Stepwise editing of a minibinder against a bacterial rhodanese domain-containing protein

The target is a bacterial rhodanese domain-containing protein: MHTIISRDQLKTLLNRSEELVLVNSLSTEEFEHEHIPGSINIPADEIERLASSLLKEDDLIVVYSSSPRCMISAVAADKLTTIGYENVLRFSGGITEWEAAGFPVEQGYSARGKAA

The starting binder is: SYYRRELKKRNKIIFHPIRDKFNAKAKKKLAAAKGTGSKEEEERVKREVKRKKATLIRELLTKMNSQ

Every structure and every judgement of binding here comes from computation, and none from measurement.

1. The first step is H16Y/R51N. The binder's His16, on helix 1, hydrogen-bonds to target Arg16, while its Arg51, on helix 2, rests against target Asp58. Carrying H16Y/R51N, the binder is predicted to bind far less readily, and the starting design remains the baseline. No reliable pose emerges, and the effects of the two edits cannot be separated.

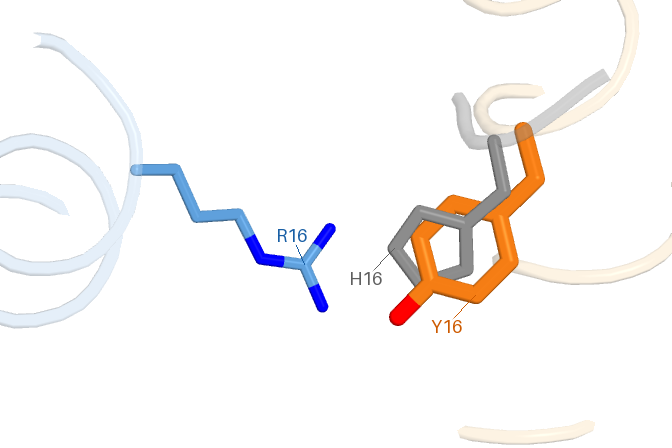
H16Y is overlaid on the earlier pose beside target Arg16, with the old side chain gray, the new one orange and the target blue. Here and below, any dashes link polar atoms that lie close in one sampled model; the text counts only contacts that most of the models share.

2. H16N alone replaces the same histidine, which both lies against target Arg16 and bonds to it. The predicted interaction benefits, and the variant becomes the baseline. Asn16 only grazes Arg16, so the contacts do not explain the gain; a smaller polar group may simply be easier to accommodate there.

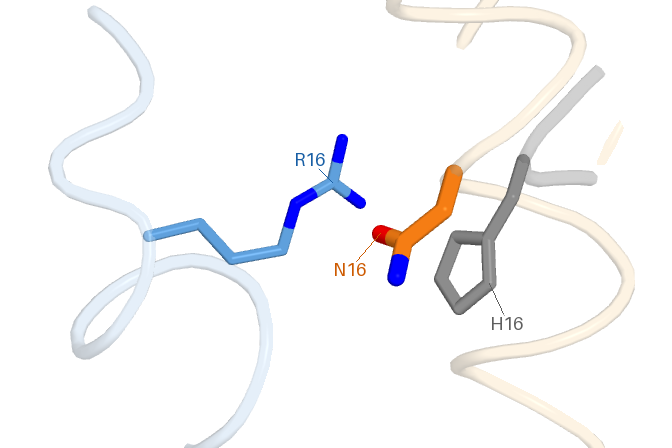
H16N is shown with target Arg16.

3. K50D/R58Y alters helix 2. Lys50 forms salt bridges with target Asp58 and Asp59, while Arg58 hydrogen-bonds to the target's Asn87 and Glu86 backbone. With these edits, the computed verdict is severe impairment, and the baseline stands. The complex cannot be placed reliably. Aspartate plausibly repels the acidic loop, and tyrosine may not reproduce arginine's hydrogen bonds.

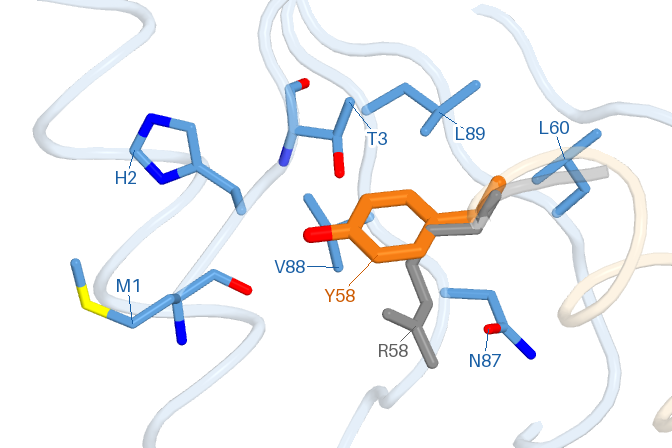
R58Y is overlaid on the earlier pose near target Thr3, Leu60, Asn87 and Leu89.

4. R19A/I57Q/R58Q replaces Arg19, close to the like-charged target Arg16; Ile57, against target Glu18 and Leu60; and Arg58, bonded to target Glu86 and Asn87. In predicted binding, the variant is far inferior to the baseline and is dropped. No trustworthy pose results, though losing a hydrophobic contact and arginine's reach could outweigh any relief of repulsion.

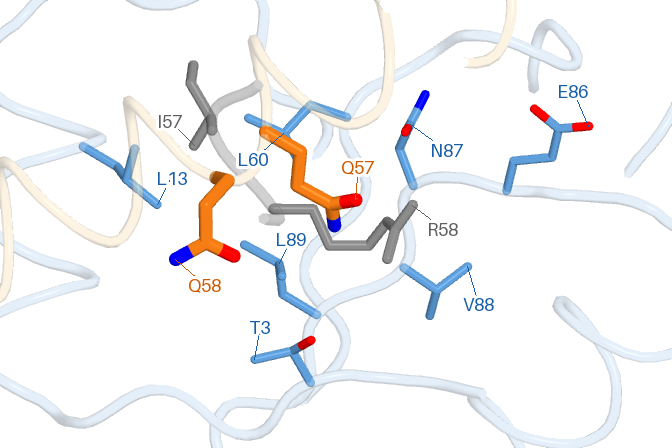
I57Q/R58Q is shown with target Leu13, Leu60, Glu86, Asn87 and Leu89.

5. N11K/A54V/R58F changes Asn11, which skims target Gln9 and Thr12; Ala54, seated on target Leu60 and Asn87; and the hydrogen-bonding Arg58. So edited, the binder is expected to bind much less readily and is set aside. Lys11 grazes Gln9, Val54 keeps alanine's partners, and Phe58 lies against target Leu60 and Asn87 through Leu89 without hydrogen bonding. Binder Lys50 also loses target Asp58, and binder Thr55 its bond to Asn87. Nonpolar contact seems a poor substitute for this polar network.

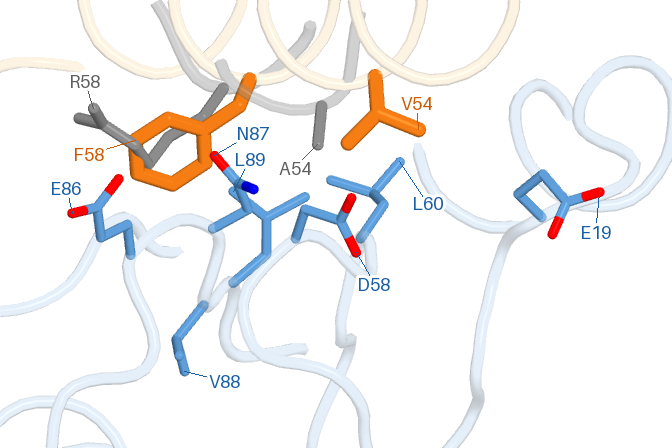
A54V/R58F is shown with target Leu60, Glu86, Asn87, Val88 and Leu89.

6. T55F/M64T replaces Thr55, hydrogen-bonded to target Asn87, and Met64, in marginal contact with target Gln9. The modelled interaction suffers greatly, and neither edit is kept. There is no dependable pose to inspect. Phenylalanine may suit the polar loop poorly, but a contribution from M64T cannot be excluded.

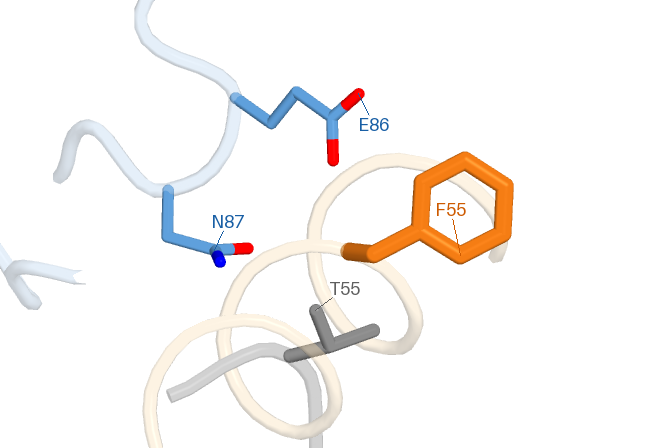
T55F is overlaid on the earlier pose beside target Glu86 and Asn87.

7. K50Q/R58N substitutes neutral amides for Lys50, paired with target Asp58 and Asp59, and Arg58, bonded to target Glu86 and Asn87. The predicted verdict is a large impairment, leaving the baseline unchanged. No clear binding mode appears. Polarity alone seems insufficient, with charge or length probably needed at one or both positions.

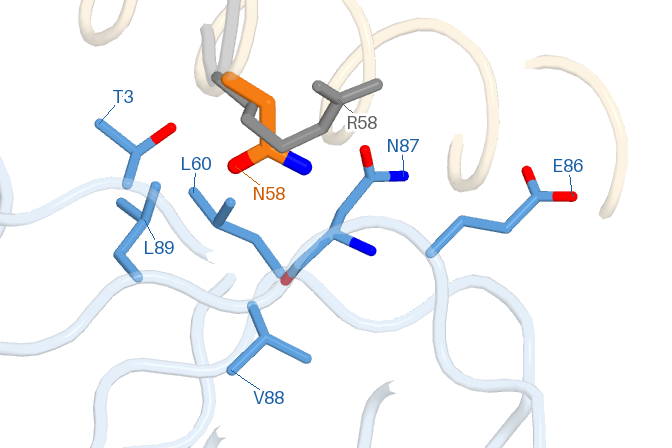
R58N is overlaid on the earlier pose near target Glu86, Asn87 and Leu89.

8. F15D/A54F/L61T alters three nonpolar residues: Phe15 against target Arg16, Ala54 against target Leu60 and Asn87, and Leu61 against target Ile5, Gln9 and Leu89. The variant is computed to be far inferior and is discarded. Its placement is uncertain. Phenylalanine may crowd position 54, while the other edits give up hydrophobic surface.

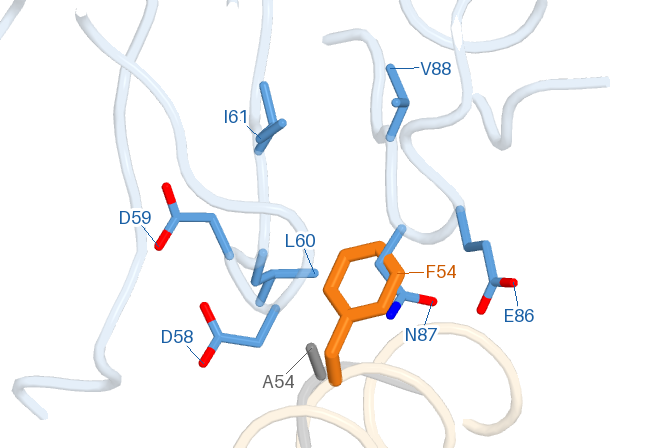
A54F is overlaid on the earlier pose near target Asp58, Leu60 and Asn87.

9. K12F/T55R changes Lys12, which has no persistent partner, and Thr55, bonded to target Asn87. With this pair, the binder is predicted to bind more readily and becomes the baseline. Phe12 settles on target Thr12, Arg55 forms a salt bridge with target Glu86, and binder Lys50 gains one with target Glu19. Added packing and complementary charge may both help.

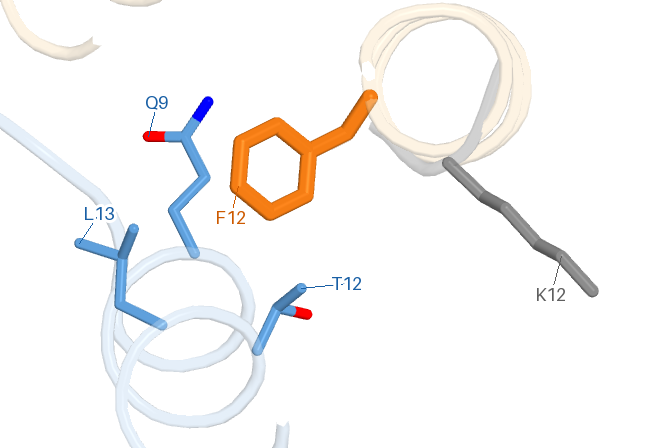
K12F is shown near target Gln9, Thr12 and Leu13, with the old binder overlaid on the new pose.

10. R55V replaces the arginine now paired with target Glu86. The predicted interaction suffers, so Arg55 stays. Val55 merely brushes target Asn87. This single edit suggests that the salt bridge contributes, although valine's weaker preference for helices could also matter.

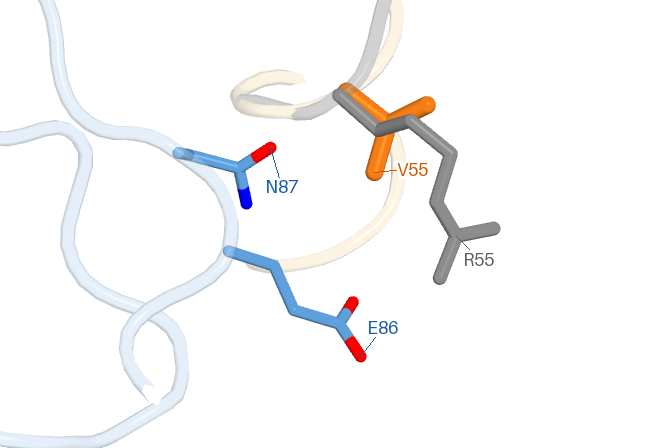
R55V is shown with target Glu86 and Asn87.

11. I13R/K50P changes Ile13, at the fringe of target Arg16, and Lys50, which bridges to target Glu19, Asp58 and Asp59. The computed verdict is heavy impairment, and the baseline holds. No credible pose is found. Proline removes the charge and may distort helix 2, while the new arginine could repel Arg16.

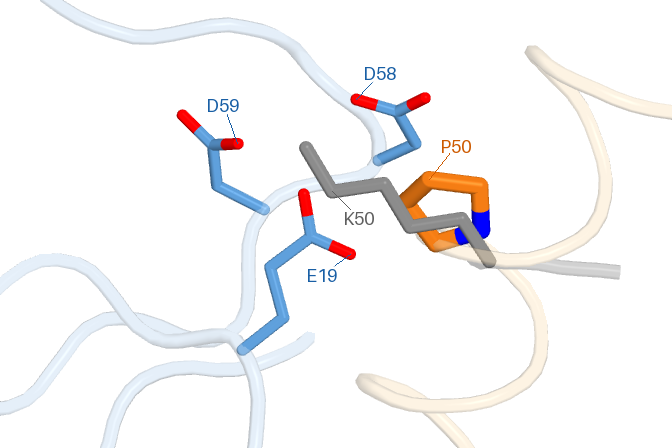
K50P is overlaid on the earlier pose beside target Glu19, Asp58 and Asp59.

12. R19M/L61F replaces Arg19, which pairs with target Glu18 but sits near target Arg16, and Leu61, now against target Ile5 and Gln9. The edits make the binder superior in predicted binding, and both carry forward. Met19 lightly touches Arg16 and Glu18, while Phe61 keeps leucine's partners and adds target Leu13 and Leu89. Binder Asn11 and Phe15 also engage target Thr12. Fuller hydrophobic coverage and reduced repulsion are both plausible causes.

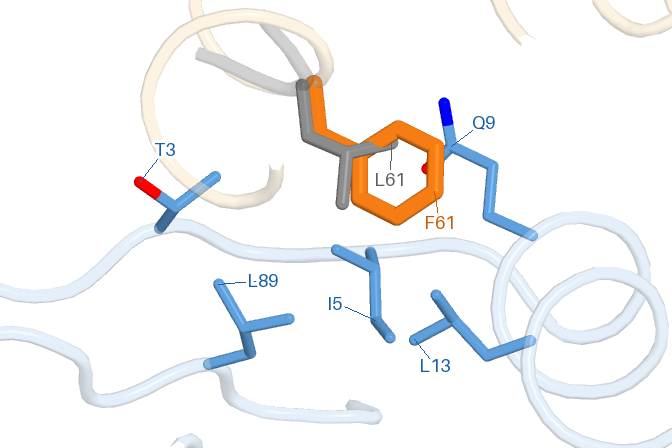
L61F is shown with target Ile5, Gln9, Leu13 and Leu89.

13. R5E/P17I/K28A changes three helix 1 residues without lasting target contacts. The modelled interaction benefits, giving a new baseline. The replacements also lack steady contacts, but binder Met19 now leans on target Arg16 and binder Arg51 pairs with target Glu57. Binder Arg4 no longer sits close to target Arg7, and binder Asn11 loses its bond to target Thr12. The effect is presumably indirect, perhaps through a more regular helix without proline or a lower positive charge.

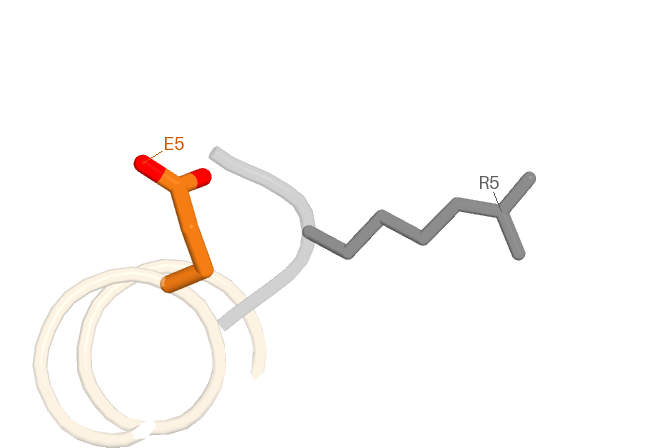
R5E is shown with the old binder overlaid on the new pose and no target residue near enough to draw.

14. A54L/R55Q changes Ala54, against target Leu60 and Asn87, and Arg55, paired with target Glu86. Bearing these edits, the binder is expected to bind far less readily, and neither is retained. Leu54 keeps alanine's partners, but Gln55 finds none. Binder Lys50 gains a bond to the target's Asp58 backbone, while binder Phe15, Asn23 and Lys50 lose contacts with target Leu13, Glu18 and Glu19, respectively. Leucine's bulk may shift the binder, compounding the lost salt bridge.

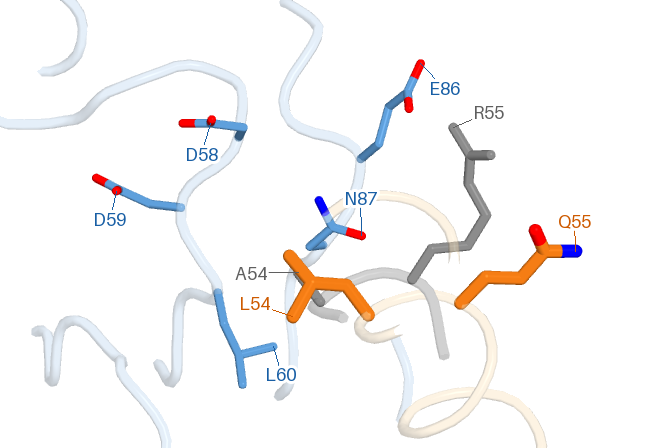
A54L/R55Q is shown with target Asp58, Leu60, Glu86 and Asn87.

15. F12L/F61Y replaces Phe12, on target Thr12, and Phe61, on target Ile5, Gln9, Leu13 and Leu89. Predicted binding is roughly on par with the baseline, which is retained. Leu12 still meets Thr12, and Tyr61 gives up Leu89 while hydrogen-bonding to the Gln9 backbone. These conservative edits probably preserve enough of the packing.

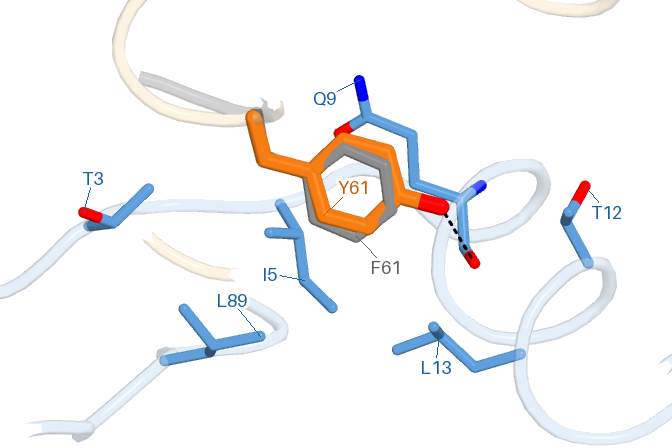
F61Y is shown with target Ile5, Gln9, Leu13 and Leu89.

16. R51P replaces an arginine that pairs with target Glu57 and rests on target Asp58. The computed verdict is essentially no change, and the edit is not adopted. Pro51 still touches Asp58 but lacks the salt bridge, which therefore appears dispensable. The contacts do not explain why the helix tolerates proline here.

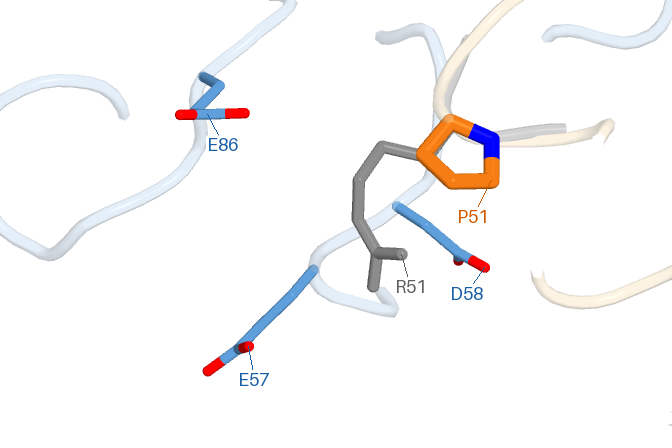
R51P is shown with target Glu57, Asp58 and Glu86.

The best design is that of step 13, which carries R5E/K12F/H16N/P17I/R19M/K28A/T55R/L61F. It has a confidently modelled interface and is predicted to bind far better than the starting binder.

Its sequence is: SYYREELKKRNFIIFNIIMDKFNAKAKAKLAAAKGTGSKEEEERVKREVKRKKARLIRELFTKMNSQ

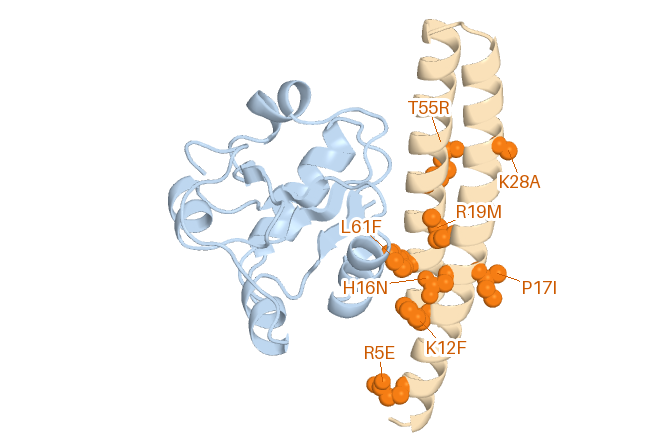
The final complex shows the target in pale blue and the binder in pale orange, with side chains that differ from the start as orange spheres.

Against this target, the predictions favor a helix 2 that combines long basic side chains with hydrophobic ones. Lys50 meets target Glu19, Asp58 and Asp59; Arg55 pairs with target Glu86; and Arg58 bonds to the target's Glu86 backbone and Asn87. A small Ala54 and a nonpolar Ile57 cover target Leu60, and an aromatic residue at 61 covers the patch around target Ile5 and Leu13. The binder's Thr62 and Asn65, never edited, add hydrogen bonds near the target's N-terminus. On helix 1, the favored arrangement places nonpolar residues at 12, 15 and 19 along target Thr12, Leu13 and Arg16, with a compact, polar Asn16 that bonds to Arg16 in the final model.

The predictions disfavor removing the positive charge at binder positions 50, 55 or 58, and enlarging Ala54. Of these cautions, only the one for position 55 rests on an isolated edit; the others are inferred from edits made in combination.